# A Nanobody at the Surface of an Anti-Sigma Factor Antagonist

A proline sits amid a run of hydrophobic residues on the surface of the target, a bacterial anti-sigma factor antagonist. Charged side chains from neighbouring helices surround its loop, and a 121-residue nanobody is modelled against this patch.

Target sequence: MSFTLDRAEDVLTVAVDGQLIVTNRQEFKQAILDAADQGVRIVIVDFTHTGYIDSSGLGALVSLSRRLRDVNGDLRLVGLNDDLRTLFELTRLDALFPLFASRADALASR

Starting nanobody: QVQLQESGGGLVQPGSSLRLSCAASGFLFDEQFMAWVRQAPGKGPEWVSSIRGDGGRTWYATSVKGRFSISRDNPSKTLYLQMNSLRPEDSAVYYCARNNWFSSSDSKAYRGQGTQVTVSS

Structure prediction before any mutation:
Amino acid sequence: MSFTLDRAEDVLTVAVDGQLIVTNRQEFKQAILDAADQGVRIVIVDFTHTGYIDSSGLGALVSLSRRLRDVNGDLRLVGLNDDLRTLFELTRLDALFPLFASRADALASR
Amino acid sequence: QVQLQESGGGLVQPGSSLRLSCAASGFLFDEQFMAWVRQAPGKGPEWVSSIRGDGGRTWYATSVKGRFSISRDNPSKTLYLQMNSLRPEDSAVYYCARNNWFSSSDSKAYRGQGTQVTVSS
């Protein structure tokens, strides 16, 4: 299993192990949408152990951000390494997501 | 060139207020999440607050929630931090940042030079 999910009240934390790519992004997306249907409004995606995100993975993040915004929620990203931060800058995805250094920072403004 | 310049720091007594400003240029300011990050001597950087590009959502660290208020004026490309009820533990250099990926090894594309806030009796 490439994802670890932990839910507390209206917050879901999803840790991505290894990569977010075309072969696993639908499972990732569906797990988050199911949680949102059950009342989750804040989703924290922890990329601390993530080395690679392909275009399908980035597309899933954009789609989820829009879906969560529709219910006054948001998608918060934690732990992007330097290569992934550069990828987010080059694609301007840093303009769509609050990016945090740690889970504690991401939880601070519920 | 991306440039961020903080101002408004100073030496104040506990319980005082300060308003920090950050002048931004070289990027599409109103499309960017912006953040304040602070760093006390001998400590790692600490995220303080973030604000969405349109100003419609704000986020705060638990240590400052209820006391600090982040805002932005997109026409003037300026970010603000209103700091009320200041405590000695708020003493730090405060940095304006594009989003919250402050790192000691990532020296300048994402933050300014900082402004010193010292809260001392």
């Amino acid at each position: 299993m490439s994802f670890t999910l932990d839910r507390a009240e209206d917050v879901l934390t999803v840790a991505v192990d290894g990569q977010l790519i075309v072969t696993n992004r639908q499972e990732f997306k569906q797990a988050i949408l199911d949680a949102a249907d059950q009342g989750v409004r804040i989703v924290i995606v922890d990329f601390t152990h993530t080395g690679y995100i392909d275009s399908s993975g980035l597309g899933a993040l954009v789609s989820l951000s829009r879906r969560l915004r529709d219910v006054n929620g948001d998608l918060r990203l934690v732990g992007l390494n330097d290569d992934l931060r550069t990828l987010f800058e080059l694609t301007r995805l840093d303009a769509l997501f609050p990016l945090f250094a740690s889970r504690a920072d991401a939880l601070a403004s519920r | 060139q991306v440039q961020l310049q903080e101002s408004g720091g100073g030496l104040v007594q506990p319980g005082s207020s300060l308003r920090l400003s950050c002048a931004a240029s070289g990027f599409l300011f109103d499309e960017q999440f912006m953040a304040w990050v602070r760093q006390a001597p001998g400590k790692g950087p600490e995220w303080v607050s973030s604000i969405r590009g349109d100003g419609g959502r704000t986020w705060y660290a638990t240590s400052v929630k209820g006391r600090f208020s982040i805002s932005r004026d997109n026409p003037s490309k300026t970010l603000y931090l209103q700091m009320n009820s200041l405590r000695p533990e708020d003493s730090a250099v405060y940095y304006c940042a594009r989003n919250n990926w402050f790192s000691s090894s990532d020296s300048k594309a994402y933050r300014g030079q900082g402004t010193q806030v010292t809260v001392s009796s």

All structures and effects on binding here are computed, so they are plausible estimates rather than measurements. Numbering runs sequentially along each chain and follows no antibody scheme. Each variant is made from, and compared with, the baseline, meaning the best design so far.

## 1. Positions 99 and 110

The first variant changes N to F at position 99 and Y to F at position 110, both in the binder's CDR3 loop. N99 hydrogen-bonds to the backbone of target D94, F97 and L99, and Y110 to target E89. Relative to the baseline, the pair makes a poorer predicted binder and is dropped. No reliable complex emerges. Lost hydrogen bonds are a likely cause, though neither replacement can be singled out.

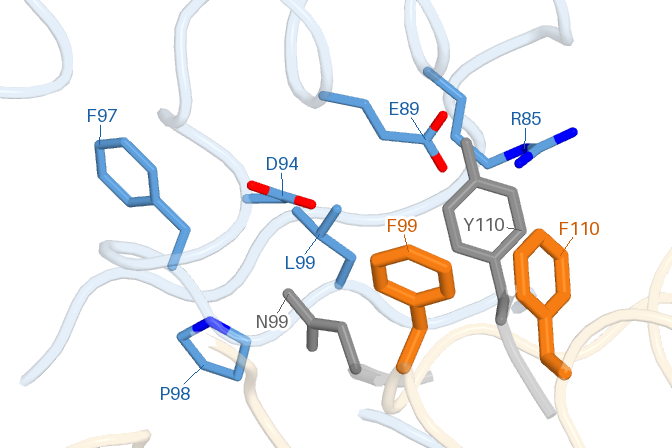
N to F at position 99 and Y to F at position 110 near target E89, D94, F97 and L99, with old side chains gray, new ones orange and target residues blue. Each close-up shows one of several predicted models, with close polar atoms joined by dashes; the discussion ignores those that don't recur across predictions.

## 2. Position 33

In CDR1, F to R at position 33 replaces a ring lying against target A95, L96, F97 and P98. The prediction is a regression, and the baseline stays. The binder cannot be placed with confidence, probably because a charge suits this nonpolar patch poorly.

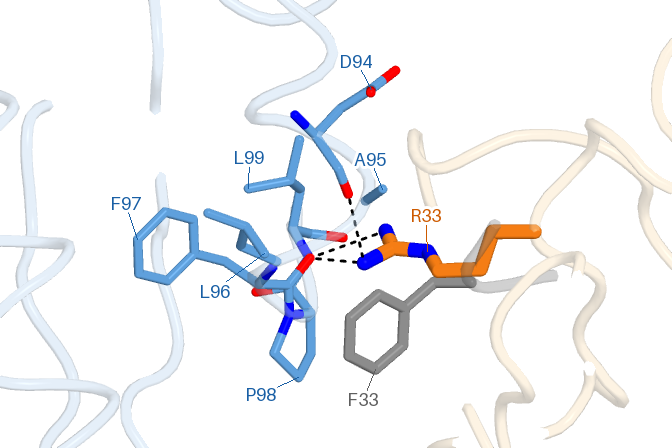
F to R at position 33 beside target A95, L96, F97 and P98.

## 3. Position 99

N to A at position 99 removes the amide that bonds to the target backbone at D94, F97 and L99. Predicted binding deteriorates, so asparagine remains. The binding mode becomes uncertain. Since alanine adds no bulk, the missing hydrogen bonds are a likelier explanation than crowding.

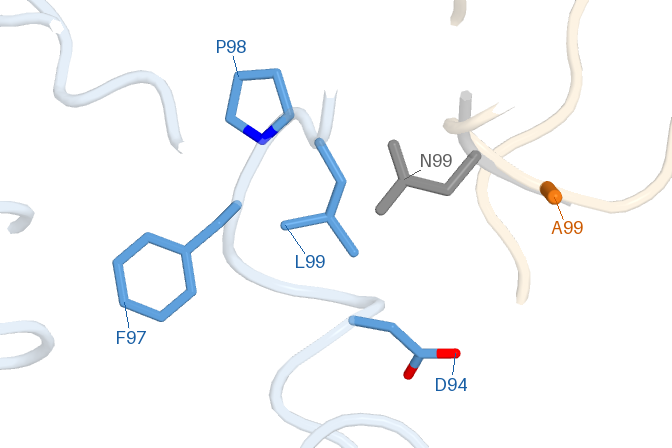
N to A at position 99 beside target D94, F97, P98 and L99.

## 4. Positions 28 and 102

This variant combines L to P at position 28 in CDR1 with F to W at position 102 in CDR3. L28 grazes target R92, while F102 has no consistent partner. The pair is predicted to strengthen the interaction and enters the baseline. P28 still only grazes R92 and W102 finds no lasting contact, so the contacts leave the gain unexplained.

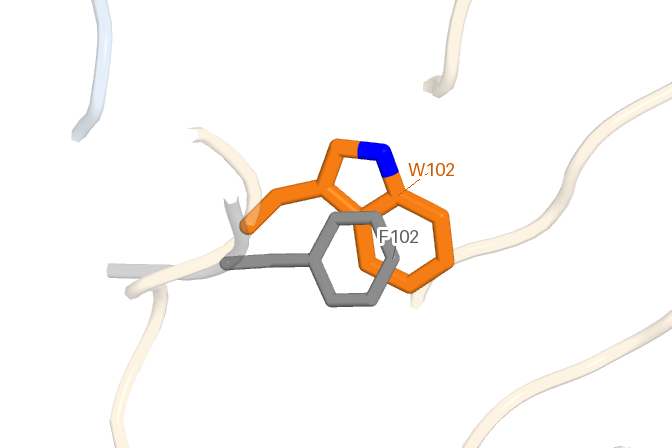
F to W at position 102, with no target residue near enough to be drawn.

## 5. Positions 32 and 100

Q to Y at position 32 in CDR1 accompanies N to T at position 100 in CDR3. In this baseline Q32 brushes target D94, and N100 lightly touches target L99, F100, A101 and D105. Computed affinity declines, and both are discarded.

Y32 hydrogen-bonds to target R92 and rests on D94 and A95, while T100 bonds to the backbone of target L99. Binder D106 also approaches the like-charged target D82, a possible cost, but the contacts give no clear reason for the decline.

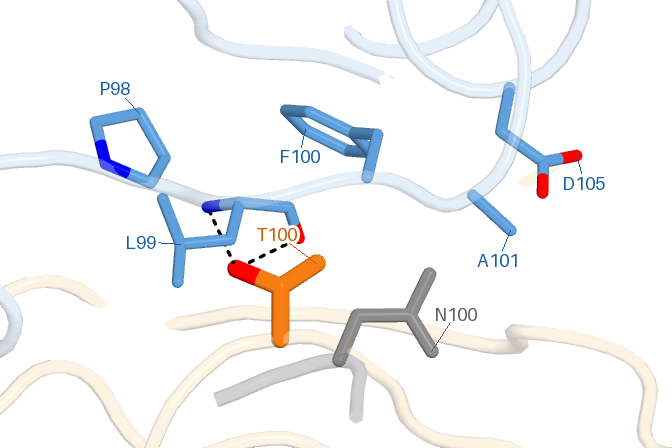
N to T at position 100 near target L99, F100, A101 and D105.

## 6. Positions 31, 107 and 109

The replacements are E to I at position 31, S to G at position 107 and A to K at position 109. E31 in CDR1 forms a salt bridge with target R92, and the two CDR3 residues have no regular partners. Predicted binding is sharply up, and all three are carried forward.

I31 merely skims target A95, K109 skims target T86, and G107 stays free. Elsewhere, binder K65 bonds to the backbone of target A108, binder R98 pairs with target E89, and W102 meets target L80, while Y110 loses its hydrogen bond to E89. The benefit may come from a resettling of the interface, with no single replacement shown to be responsible.

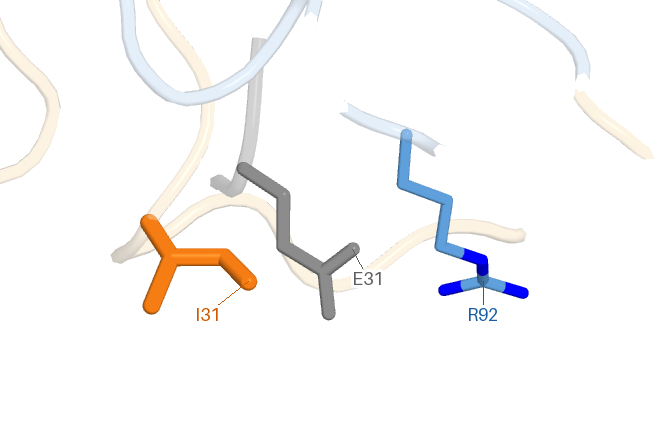
E to I at position 31 beside target R92.

## 7. Position 33

F to L at position 33 trims the side chain that covers target L96, F97 and P98. This makes a better predicted binder, which becomes the baseline. L33 keeps the P98 contact and a backbone-to-backbone hydrogen bond with target A95, although binder W59 and K65 each lose a contact. A smaller hydrophobe may fit more comfortably, but the contacts alone do not show why.

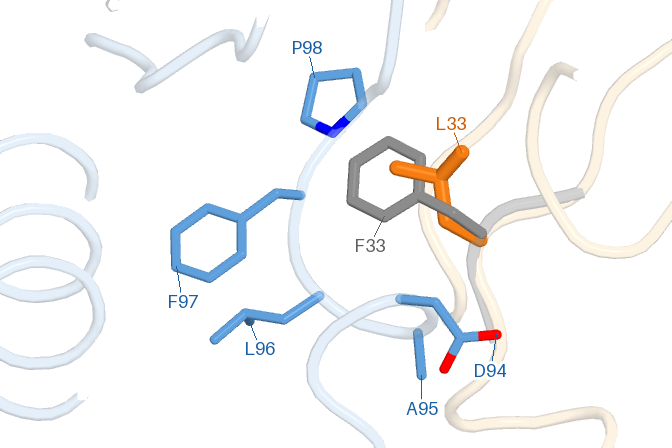
F to L at position 33 beside target A95, L96, F97 and P98.

## 8. Positions 31, 33 and 100

Two reversions, I to E at position 31 and L to F at position 33, join N to G at position 100. I31 skims target A95, L33 rests on target P98, and N100 hydrogen-bonds to target R85 and L99. The computed result is a large regression, and none is kept.

The salt bridge to target R92 and the broad ring contacts return, but G100 hardly reaches L99. Any of the three may contribute, since both reversions undo parts of favoured variants.

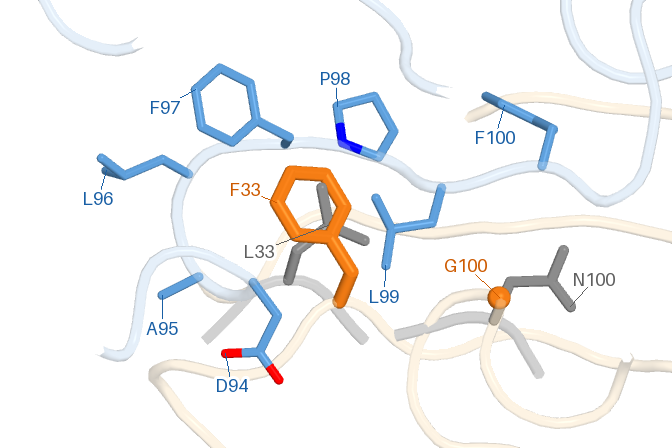
L to F at position 33 and N to G at position 100 along target residues D94 to F100.

## 9. Position 100

N to A at position 100 comes alone. N100 bonds through its backbone to target R85 and through its side chain to the backbone of target L99. Modelled binding deteriorates severely, so the baseline stands. A100 makes neither bond, and binder W102 loses its hold on target L99, F100 and A101. The asparagine therefore seems both to grip the target and to position the neighbouring part of CDR3.

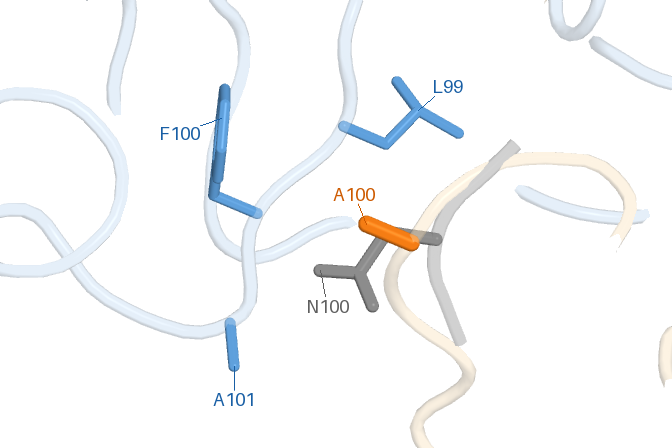
N to A at position 100 beside target L99, F100 and A101.

## 10. Position 32

Q to Y at position 32 replaces a residue that now bonds to the backbone of target D94 and leans on A95. It is expected to leave the interaction about the same and is not adopted. Y32 lies against both residues, perhaps making up in packing for the lost bond. This hints that threonine was the liability in variant 5, although the baseline differed.

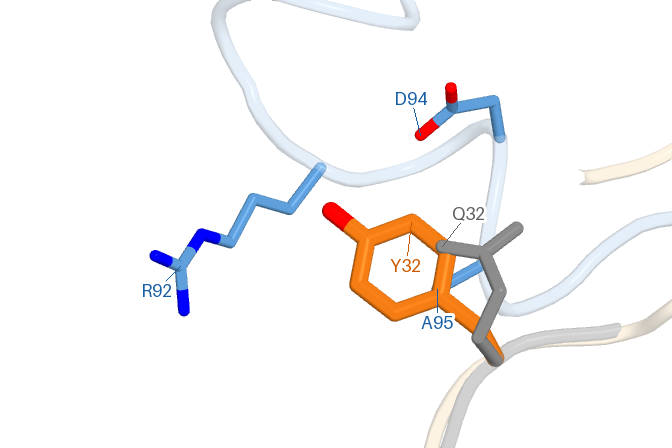
Q to Y at position 32 near target R92, D94 and A95.

## 11. Positions 33, 100 and 106

This variant carries L to R at position 33, N to S at position 100 and D to K at position 106. L33 contacts target P98, N100 bonds to target R85 and L99, and D106 in CDR3 sits near target D82. Predicted affinity declines steeply, and the set is rejected. No dependable arrangement is found. Any relief of repulsion at D82 is probably outweighed by charging position 33 and losing the amide at 100.

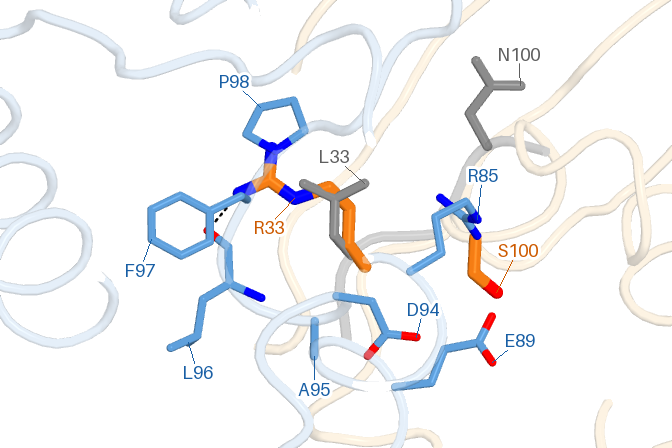
L to R at position 33 and N to S at position 100 near target R85, A95 and P98.

## 12. Positions 52 and 101

R to D at position 52 in CDR2 is paired with W to Q at position 101 in CDR3. R52 lies against target R69 despite their shared charge, and W101 brushes target R85. Computed binding is far down, so neither is retained.

Q101 packs against target R85 and L99, but D52 finds no stable partner, and binder R57 loses its salt bridge to target D74. Aspartate may be too short to exploit R69, though the two effects cannot be separated.

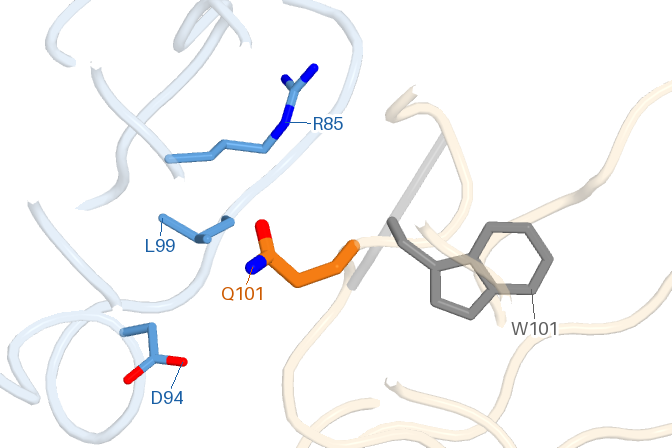
W to Q at position 101 near target R85, D94 and L99.

## 13. Position 102

W to V at position 102 shrinks a side chain now spread across target G79, L80, L99, F100 and A101. The result is a roughly equivalent predicted binder, and tryptophan stays. V102 touches only A101, while binder W59, N100 and S103 gain packing that may compensate.

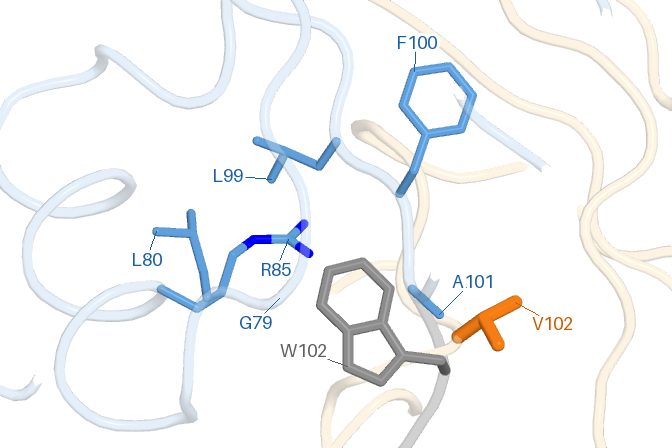
W to V at position 102 near target G79, L80, L99, F100 and A101.

## 14. Position 98

R to V at position 98 alters a CDR3 residue that now forms a salt bridge with target D94 and bonds through its backbone to target R85. A major regression is predicted, and arginine remains. The complex is no longer modelled with confidence, plausibly because valine removes the charge pair and its branching disturbs the loop.

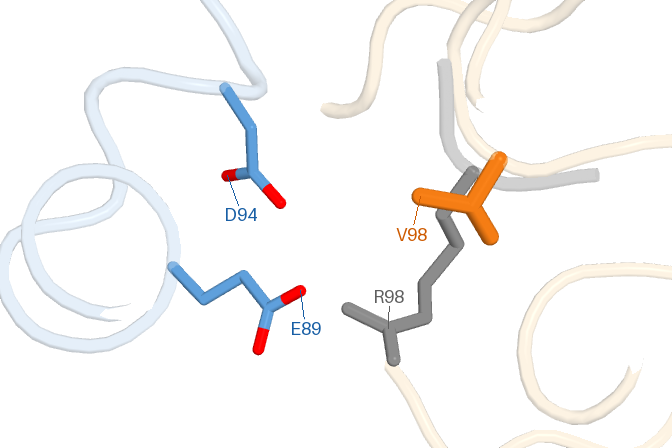
R to V at position 98 near target E89 and D94.

## 15. Positions 99 and 110

Here N to R at position 99 accompanies Y to K at position 110. N99 bonds to the target backbone, and Y110 lies against target R85 and E89. Expected binding deteriorates greatly, and the baseline is unchanged. No trustworthy placement results. Arginine probably cannot reproduce the compact amide's bonds, and losing the tyrosine ring may add to the cost.

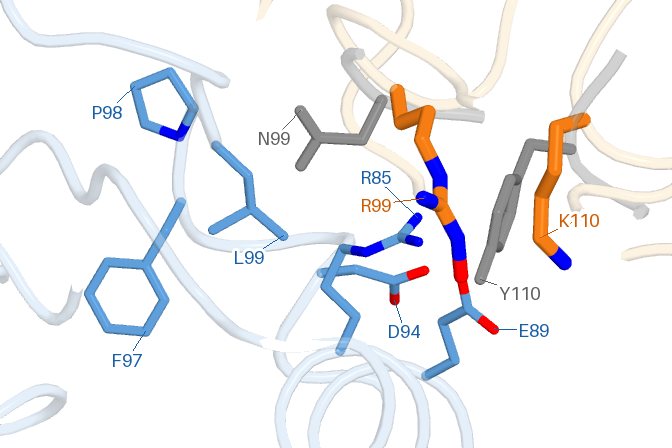
N to R at position 99 and Y to K at position 110 near target R85, E89, D94 and L99.

## 16. Position 33

L to E at position 33 puts a carboxylate where leucine meets target P98. It is predicted to weaken the interaction greatly and is set aside. The binder's position becomes uncertain, as with arginine, suggesting that this patch cannot repay the cost of stripping water from either charge.

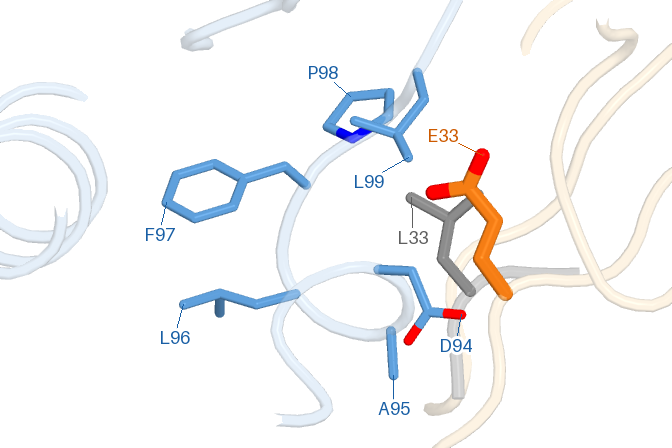
L to E at position 33 beside target A95, L96, F97 and P98.

## 17. Positions 57 and 100

R to Y at position 57 in CDR2 comes with N to R at position 100. R57 pairs with target D74 near R76, and N100 bonds to target R85 and L99. Modelled affinity declines heavily, and both are dropped. No convincing complex forms, possibly because a salt bridge and a backbone-binding amide disappear together.

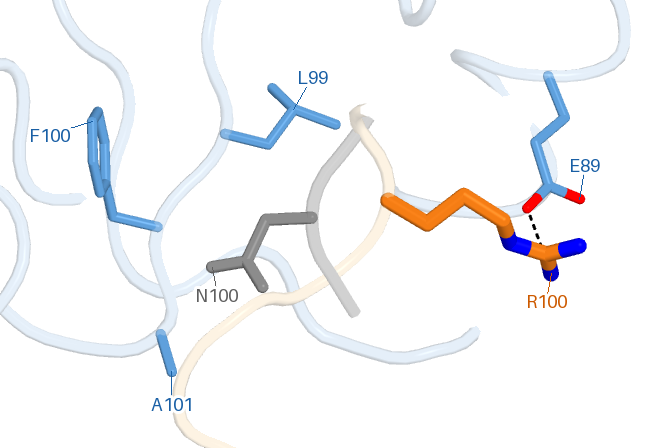
N to R at position 100 near target E89, L99, F100 and A101.

## What the target asks of a binder

The best design is variant 7, predicted to bind far better than the start. It carries the new residues P28, I31, L33, W102, G107 and K109.

Final nanobody: QVQLQESGGGLVQPGSSLRLSCAASGFPFDIQLMAWVRQAPGKGPEWVSSIRGDGGRTWYATSVKGRFSISRDNPSKTLYLQMNSLRPEDSAVYYCARNNWWSSSDGKKYRGQGTQVTVSS

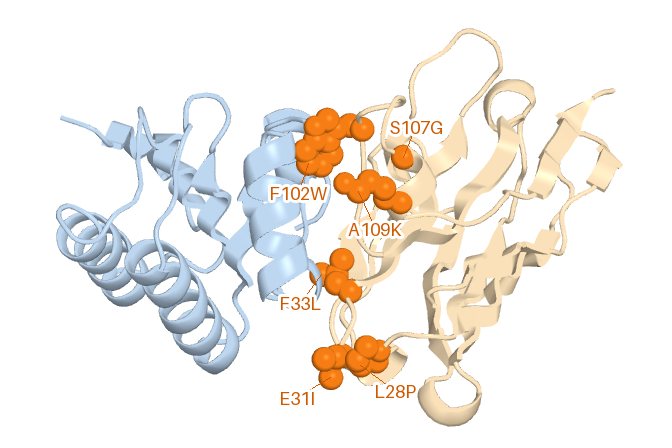
The whole final complex, with the target pale blue, the binder pale orange and side chains that differ from the start as orange spheres.

The predictions favour a polar CDR3 core, with arginine at binder position 98 facing target D94 and asparagines at 99 and 100 bonding to the target's exposed backbone. At binder position 33 they favour a moderate hydrophobe against target P98, leucine ahead of phenylalanine. Binder R52 and R57, beside target R69 and D74, appear worth keeping, although neither is tested alone.

There is more latitude at binder position 32, which accepts glutamine or tyrosine, and at 102, which accepts tryptophan or valine. The predictions argue against either charge at 33, against giving up the side chains at 98 to 100, and against assuming that extra contacts mean tighter binding.